User: The target is the organic solvent tolerance-like N-terminal domain-containing protein from Poseidonibacter.

Target sequence: MYKKIIFFLLLSFSILNSRTINLYDIKEYKITEEKIAYKITAESKNINLKKLKKFKFYNKEKVIAESSYYLNGNLSTKELEIDFNKGYFLEGNFIMYALIGRYKNIKFKAEKAIFTKKRLKLDKVFIISNHKKYRKIRYTFEINN

Starting minibinder: MNEKIIIEKDEEGEYYLVIFENGETETLTADELLELLSKLKEGVKVIVIDFDKEGVTITIGKLKKN

In silico complex, binder last:
Amino acid sequence: MYKKIIFFLLLSFSILNSRTINLYDIKEYKITEEKIAYKITAESKNINLKKLKKFKFYNKEKVIAESSYYLNGNLSTKELEIDFNKGYFLEGNFIMYALIGRYKNIKFKAEKAIFTKKRLKLDKVFIISNHKKYRKIRYTFEINN
Amino acid sequence: MNEKIIIEKDEEGEYYLVIFENGETETLTADELLELLSKLKEGVKVIVIDFDKEGVTITIGKLKKN
């Protein structure tokens, strides 16, 4: 009991003393293989400067809670454009909430999205394609490029 | 105080190279960087360059204070 309380207090102290650079009017570019892989714009971004150390807890590795957090932004790639209310990176995946977007000629609105190199996974999605409307609990776009 | 700074994050993530508008540089820890930023005015242009194995991320924004 007291070990969990001490652990929680240490974690809370680290969060309260989180080291972030807070920026607004954001323009961001990810460059890979000498190309712009994606662009993000946002009202604000909080950049974490330091990871929390790994924790072991009952033979379980604690996930390192470190991410940059974005408010009211846009993600764009070659064929994908998404306006989102909130977004952050977790383990290389860009997670977005309350979004409206388009992949090629297909428009969509979703509660949540997970963007990876090759996939866009959508939860509680409304899709408009060829003047038809579809409502789905989950939908995945396979992203080429 | 400079109106623009560039911050390059070390690939190991331990140090930050700060480049001021006049070309002077300093290599800072996270705590030293945060102290430096605390002395700057809100709205100062900040460019953060973050290198990793996959490539580079360039973030351009304005410093927000509270």
């Amino acid at each position: 009991m007291y070990k969990k309380i001490i652990f929680f207090l240490l974690l809370s102290f680290s969060i309260l003393n989180s080291r972030t650079i807070n920026l607004y009017d954001i323009k961001e570019y990810k460059i890979t293989e000498e190309k712009i892989a994606y662009k993000i714009t946002a009202e604000s971004k909080n950049i974490n400067l330091k990871k929390l150390k790994k924790f072991k807890f009952y033979n379980k590795e604690k996930v390192i809670a470190e991410s940059s957090y974005y408010l009211n932004g846009n993600l764009s790639t070659k064929e994908l454009e998404i306006d989102f209310n909130k977004g952050y990176f977790l383990e290389g995946n860009f997670i977005m909430y309350a979004l409206i977007g388009r992949y090629k000629n297909i428009k969509f609105k979703a509660e949540k999205a997970i963007f990876t190199k090759k996939r866009l996974k959508l939860d509680k999605v409304f899709i408009i394609s060829n003047h038809k409307k579809y409502r789905k609990i989950r939908y995945t776009f396979e992203i080429n490029n | 105080m400079n109106e623009k700074i560039i911050i390059e994050k070390d690939e190991e993530g331990e140090y930050y190279l700060v480049i001021f508008e006049n070309g002077e540089t300093e290599t800072l820890t996270a705590d030293e960087l945060l102290e430096l930023l605390s002395k700057l005015k809100e709205g100062v242009k900040v460019i953060v360059i973050d290198f990793d194995k996959e490539g580079v991320t360039i973030t351009i924004g304005k410093l927000k204070k509270n």

Advisor: Every structure and binding effect discussed here is computed, not measured.

User: How does leucine in place of the binder's Lys9, a first-strand residue with no stable target contact, affect recognition?

Advisor: Predicted recognition is essentially the same. Leucine finds no lasting partner either, so the starting design remains the incumbent.

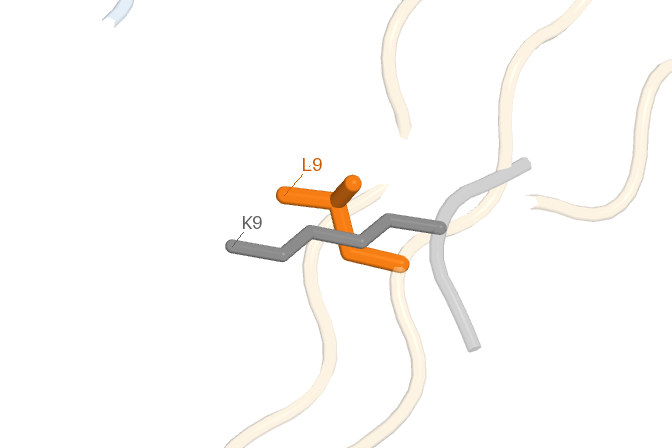
Leucine in place of Lys9, with the old side chain gray and the new orange; target residues, blue when drawn, are out of range. Only one of the repeated predictions is pictured each time, with dashes for its possible hydrogen bonds; the discussion ignores those that don't recur across predictions.

User: The binder's loop residue Glu54 forms a salt bridge with target Lys117. Would a mutant with histidine there beat the incumbent?

Advisor: Probably not; they are predicted to be even. Histidine only grazes target Lys30, Thr32 and Gly92, and binder Val56 stops packing against target Ile31. The salt bridge seems dispensable.

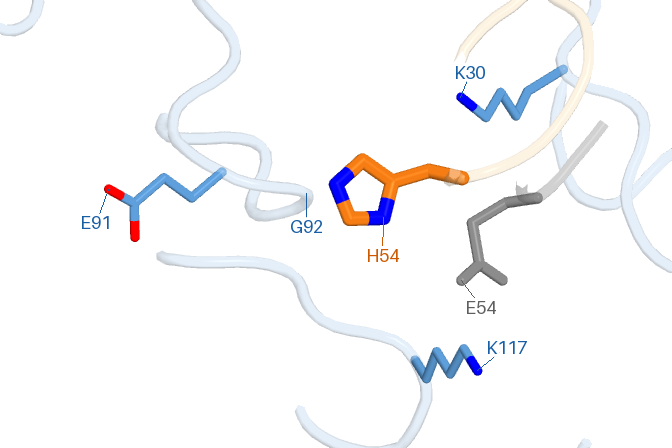
Histidine in place of Glu54, with target Lys30, Glu91, Gly92 and Lys117.

User: Binder Leu63, in the fifth strand, brushes target Asn22, Leu23 and Tyr24. Where does a mutant with aspartate there stand?

Advisor: Behind the incumbent in predicted binding. Aspartate brushes the same residues, but binder Lys64 loses its backbone hydrogen bond to target Asn22, and packing changes elsewhere. Aspartate suits strands poorly and may loosen this one.

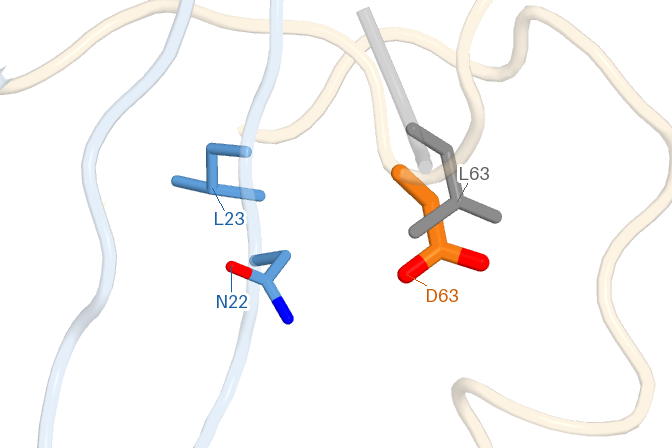
Aspartate in place of Leu63, with target Asn22 and Leu23.

User: Is isoleucine in place of Glu42, a loop residue resting against target Tyr24, predicted to be an improvement?

Advisor: No, roughly equal. Isoleucine hardly reaches that tyrosine, while binder Lys64 gains contact with target Leu23, perhaps compensating.

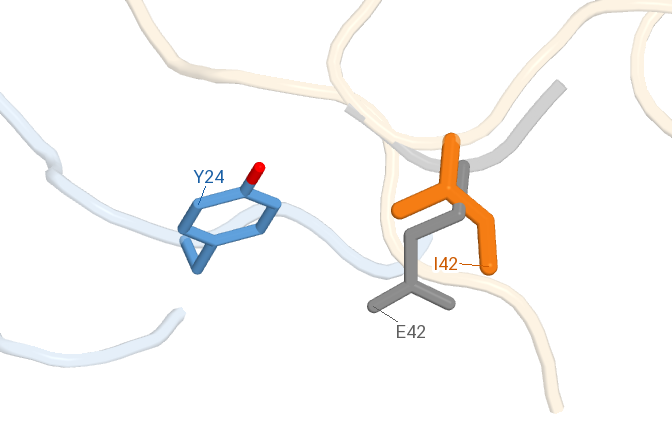
Isoleucine in place of Glu42, with target Tyr24.

User: Leu33 in the binder's helix lies against target Leu49. What does phenylalanine in its place do to recognition?

Advisor: Predicted recognition suffers. The ring keeps that contact, but the binder shifts: its Ala30, Val48 and Glu54 lose target Leu49, Ile47 and Lys117, respectively. The extra bulk probably fits poorly.

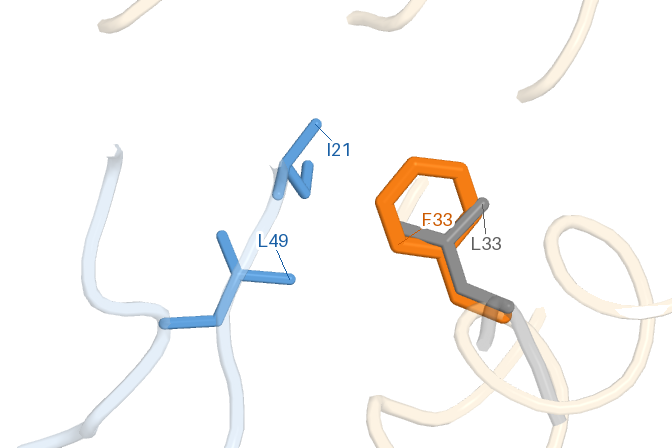
Phenylalanine in place of Leu33, with target Ile21 and Leu49.

User: Binder Asn2, in a loop, has no steady partner; fifth-strand Lys62 packs and pairs backbones with target Tyr24 and salt-bridges target Asp25. Would leucine in place of Asn2 with arginine in place of Lys62 beat the incumbent?

Advisor: Probably not; the prediction is a tie. Leucine stays unengaged, and arginine loses the salt bridge but keeps the tyrosine interactions, which may matter more.

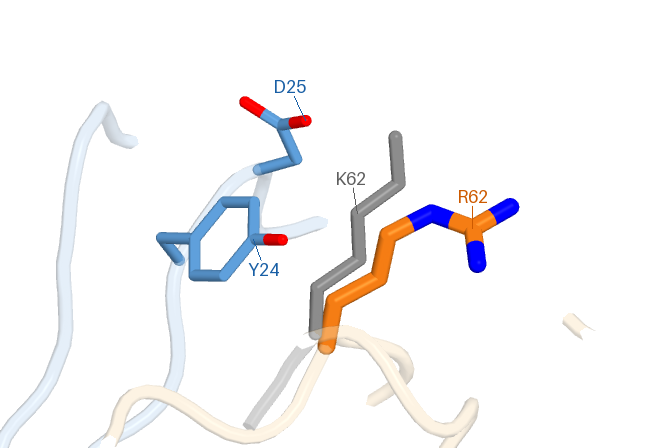
Arginine in place of binder Lys62, with target Tyr24 and Asp25.

User: Where does isoleucine in place of Val48, a fourth-strand residue touching target Ile47, leave the binder?

Advisor: Ahead in predicted binding, so this mutant becomes the incumbent. Isoleucine only skims target Leu23 and Ile47, so contacts don't explain the gain. A slightly larger, strand-friendly side chain may fill the space better.

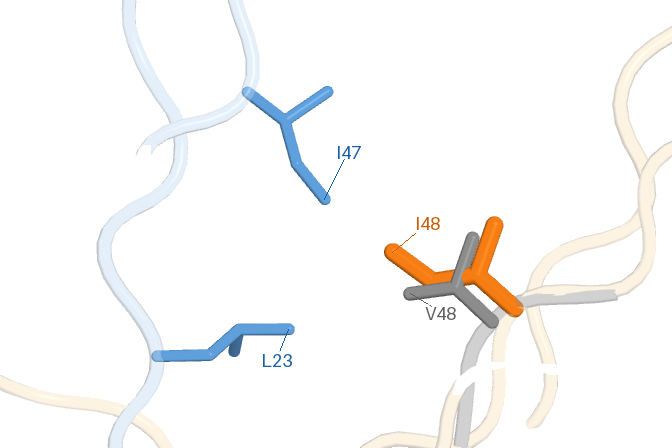
Isoleucine in place of Val48, with target Leu23 and Ile47.

User: Is proline in place of Lys41, a loop residue without lasting target contact, a predicted improvement?

Advisor: No, about equal. Proline also stays clear of the target, and the loop apparently tolerates its rigidity.

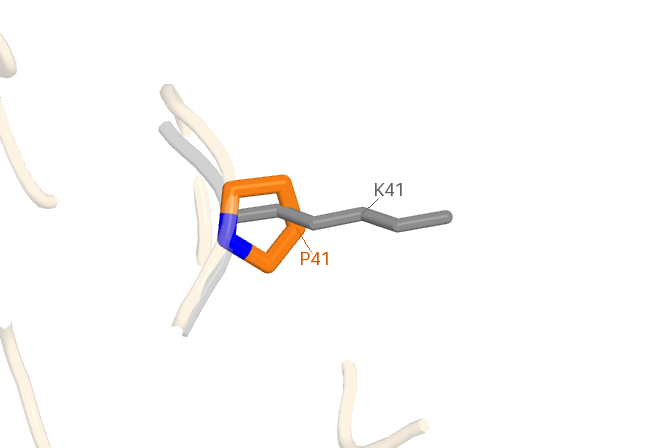
Proline in place of Lys41, with no target residue near enough to draw.

User: Binder Glu54 bridges to target Lys117, while loop residue Lys64 pairs backbones with target Asn22 and lies against it and Tyr24. How do glutamine in place of Glu54 and leucine in place of Lys64 affect recognition?

Advisor: Modelled recognition looks unchanged. Glutamine trades the bridge for glancing contacts with target Lys30, Ile31 and Thr32. Leucine preserves lysine's interactions, which apparently need no charge.

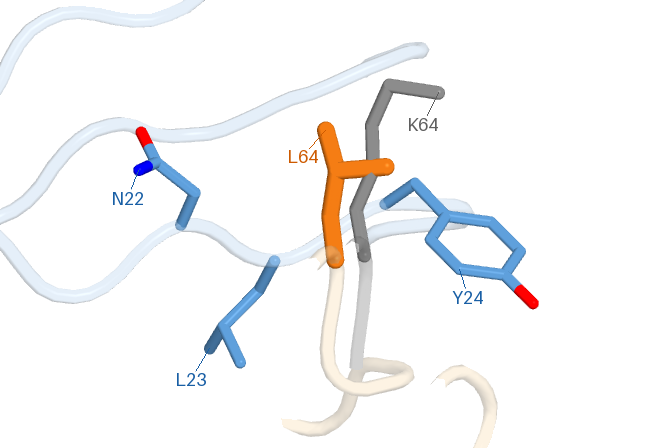
Leucine in place of Lys64, with target Asn22, Leu23 and Tyr24.

User: In the binder's helix, Ala30 touches target Leu49, and Leu34 touches target Arg19 and Leu49. Would phenylalanine in place of Ala30 plus glutamine in place of Leu34 beat the incumbent?

Advisor: Probably not; it is expected to fall short. Phenylalanine reaches both target residues, but glutamine keeps only the arginine. Lost hydrophobic packing or added bulk could be responsible; the pairing doesn't separate them.

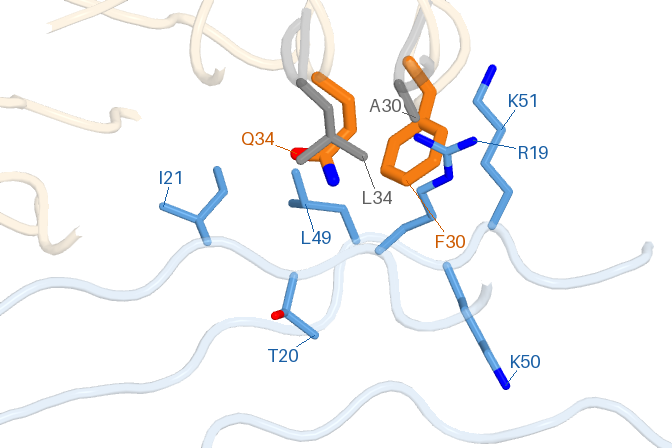
Phenylalanine in place of Ala30 and glutamine in place of Leu34, with target residues including Arg19 and Leu49.

User: Binder Lys9 is unengaged, and Lys64 holds target Asn22 and Tyr24. Where does a mutant with arginine in place of each stand?

Advisor: Level with the incumbent, by prediction. Binder Arg9 grazes target Ile47, Asn48 and Leu49, while Arg64 keeps the old contacts and adds a hydrogen bond to target Asn22. Competition from water may cancel that bond's value.

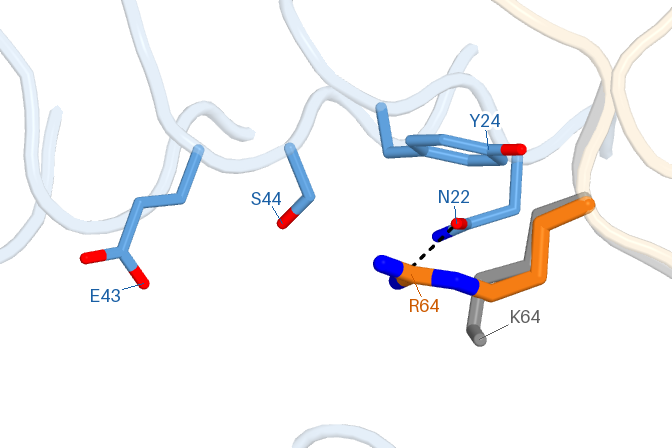
Arginine in place of Lys64, with target Asn22, Tyr24, Glu43 and Ser44.

User: Take methionine in place of the unengaged Lys9 and isoleucine in place of Leu63, which skims target Asn22 through Tyr24. Is that a predicted improvement?

Advisor: No, a step backward. Methionine finds no partner, while binder Ile63 settles against target Leu23 and binder Leu33 against target Leu49. Those added contacts don't explain the decline, though both mutants replacing Leu63 fare worse.

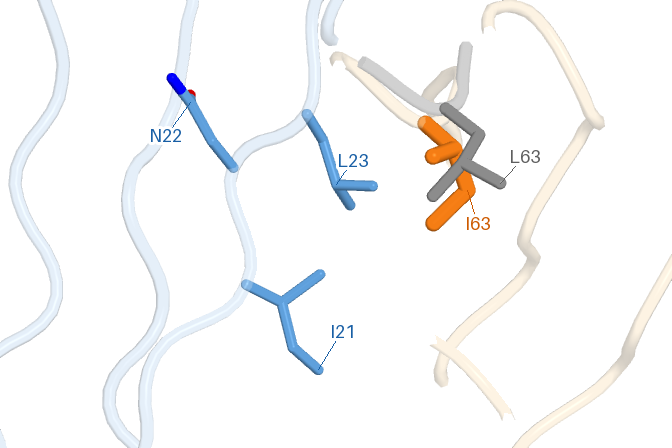
Isoleucine in place of Leu63, with target Ile21, Asn22 and Leu23.

User: Neither Lys4 nor Lys9 in the binder's first strand steadily touches the target. How does recognition respond to isoleucine in place of Lys4 with leucine in place of Lys9?

Advisor: Predicted recognition improves, making this the incumbent. Binder Ile4 stays unengaged, but Leu9 nestles among target Leu52, Lys62, Val63 and Ile64. Binder Tyr16 gains target Leu52 and Ile64, and binder Ala30 gains target Arg19, though binder Val56 loses its packing with target Ile31.

Covering this largely hydrophobic patch plausibly helps. Yet Leu9 alone makes no difference in the starting design, so any benefit from it may depend on the binder's Ile4 or Ile48.

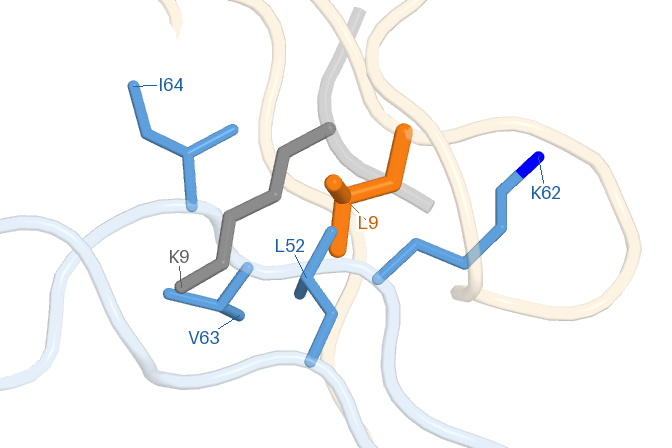
Leucine in place of Lys9, the old binder overlaid on the new pose, with target Leu52, Lys62, Val63 and Ile64.

User: In the binder's loops, Glu14 brushes target Leu52, Lys53 and Lys54, and Glu42 now brushes target Tyr24. Would leucine in place of Glu14 and aspartate in place of Glu42 beat the incumbent?

Advisor: Probably not; they are modelled as even. Leu14 has no stable contact, Asp42 hydrogen-bonds to the tyrosine, and binder Glu8 salt-bridges target Lys51. Binder Leu9 loses target Leu52, Lys62 and Val63, so gains and losses may cancel.

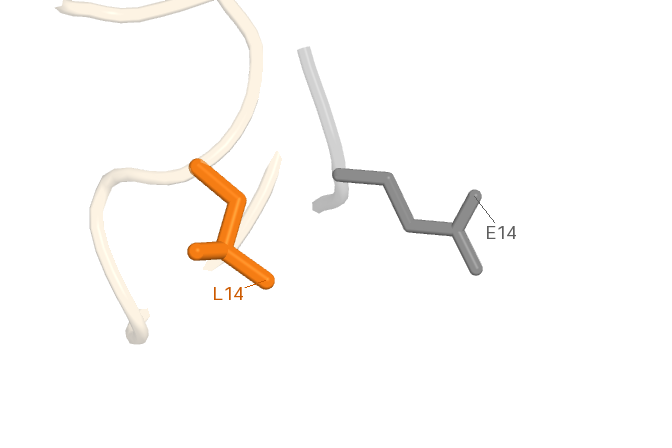
Leucine in place of Glu14, the old binder overlaid on the new pose, with no target residue in drawing range.

User: Binder loop residue Asp10 grazes target Lys62; second-strand Tyr16 lies against target Leu49, Leu52 and Ile64 and hydrogen-bonds to target Lys50's backbone. Where do glutamate in place of Asp10 and phenylalanine in place of Tyr16 leave things?

Advisor: Level in predicted binding. Glutamate is unengaged, and phenylalanine, lacking the hydroxyl, keeps only target Leu49. Binder Leu9 again loses most of its patch, while binder Val56 regains target Ile31. Those lost contacts may be less important than they look.

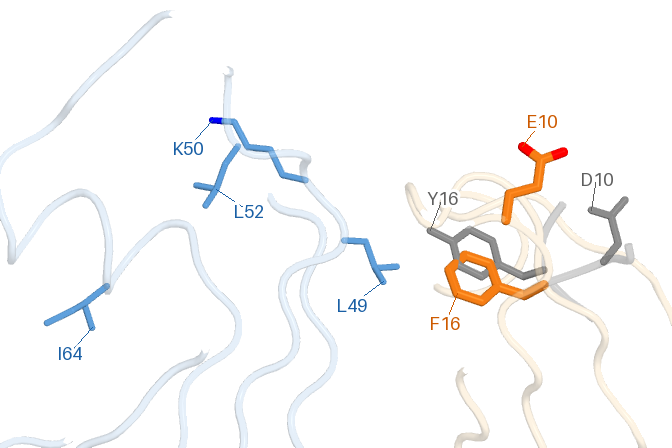
Glutamate in place of Asp10 and phenylalanine in place of Tyr16, with target Leu49, Lys50, Leu52 and Ile64.

User: Binder Phe51, in the fourth strand, packs and pairs backbones with target Lys62, which binder Asp10 grazes. Is leucine in place of Asp10 with asparagine in place of Phe51 a predicted improvement?

Advisor: No, a step backward. Neither new residue holds the target, and binder Leu9 loses target Leu52, Lys62 and Val63. Since that loss is tolerated elsewhere, removing Phe51 is a likelier cause, though it is never tested alone.

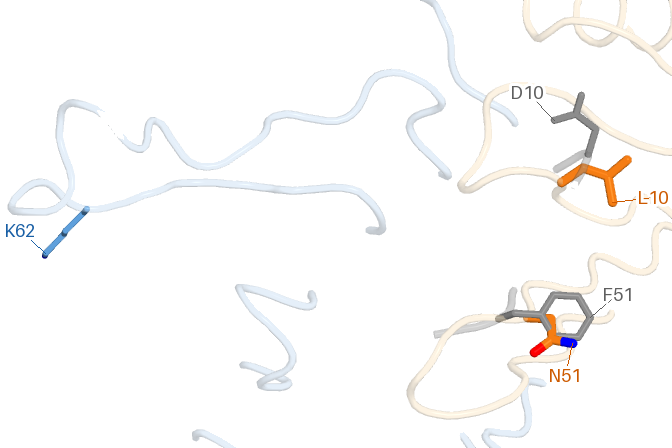
Leucine in place of Asp10 and asparagine in place of Phe51, with target Lys62.

User: Binder Leu34 meets target Arg19 and Leu49, and binder Ile48 now meets target Ile64. How does phenylalanine in place of each affect recognition?

Advisor: Recognition is predicted to suffer. Phe34 adds target Thr20, and Phe48 switches to target Ile21, Leu23, Ile47 and Leu49. Other contacts rearrange, with binder Leu9 losing most of its patch. Either ring may be too bulky, despite touching more.

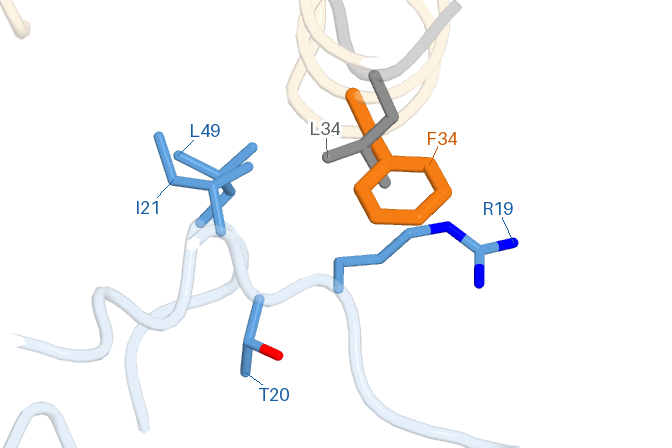
Phenylalanine in place of Leu34, with target Arg19, Thr20, Ile21 and Leu49.

User: Which design is best overall?

Advisor: The one with isoleucine in place of Lys4, leucine in place of Lys9 and isoleucine in place of Val48. It is predicted to bind far better than the start, with a confidently modelled interface.

Final sequence: MNEIIIIELDEEGEYYLVIFENGETETLTADELLELLSKLKEGVKVIIIDFDKEGVTITIGKLKKN

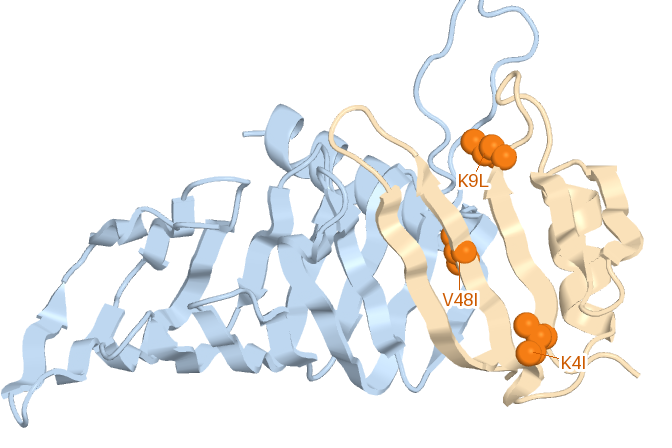
The final complex, target pale blue and binder pale orange, with side chains that differ from the start as orange spheres.

User: What does this target want from a binder?

Advisor: The predictions favor backbone pairing supported by moderately sized hydrophobic side chains. Binder Val56, Ile58, Ile60, Lys62 and Lys64 pair with target Ile31, Tyr29, Lys27, Tyr24 and Asn22, respectively. Binder position 62 accepts arginine and 64 accepts leucine or arginine, but 63 is best left as leucine.

They also favor binder Ala30, Leu33 and Leu34 near target Arg19 and Leu49, isoleucine at binder position 48, and binder Phe51 against target Lys62. Binder Ile4 and Leu9 are favored together, with the leucine facing the target's patch around Leu52 and Ile64.

The salt bridges from binder positions 54 and 62 appear optional. The predictions argue against aspartate at 63 and phenylalanine at 33 and, less certainly because the substitutions come in pairs, against isoleucine at 63, phenylalanine at 30, 34 or 48, and polar residues at 34 or 51.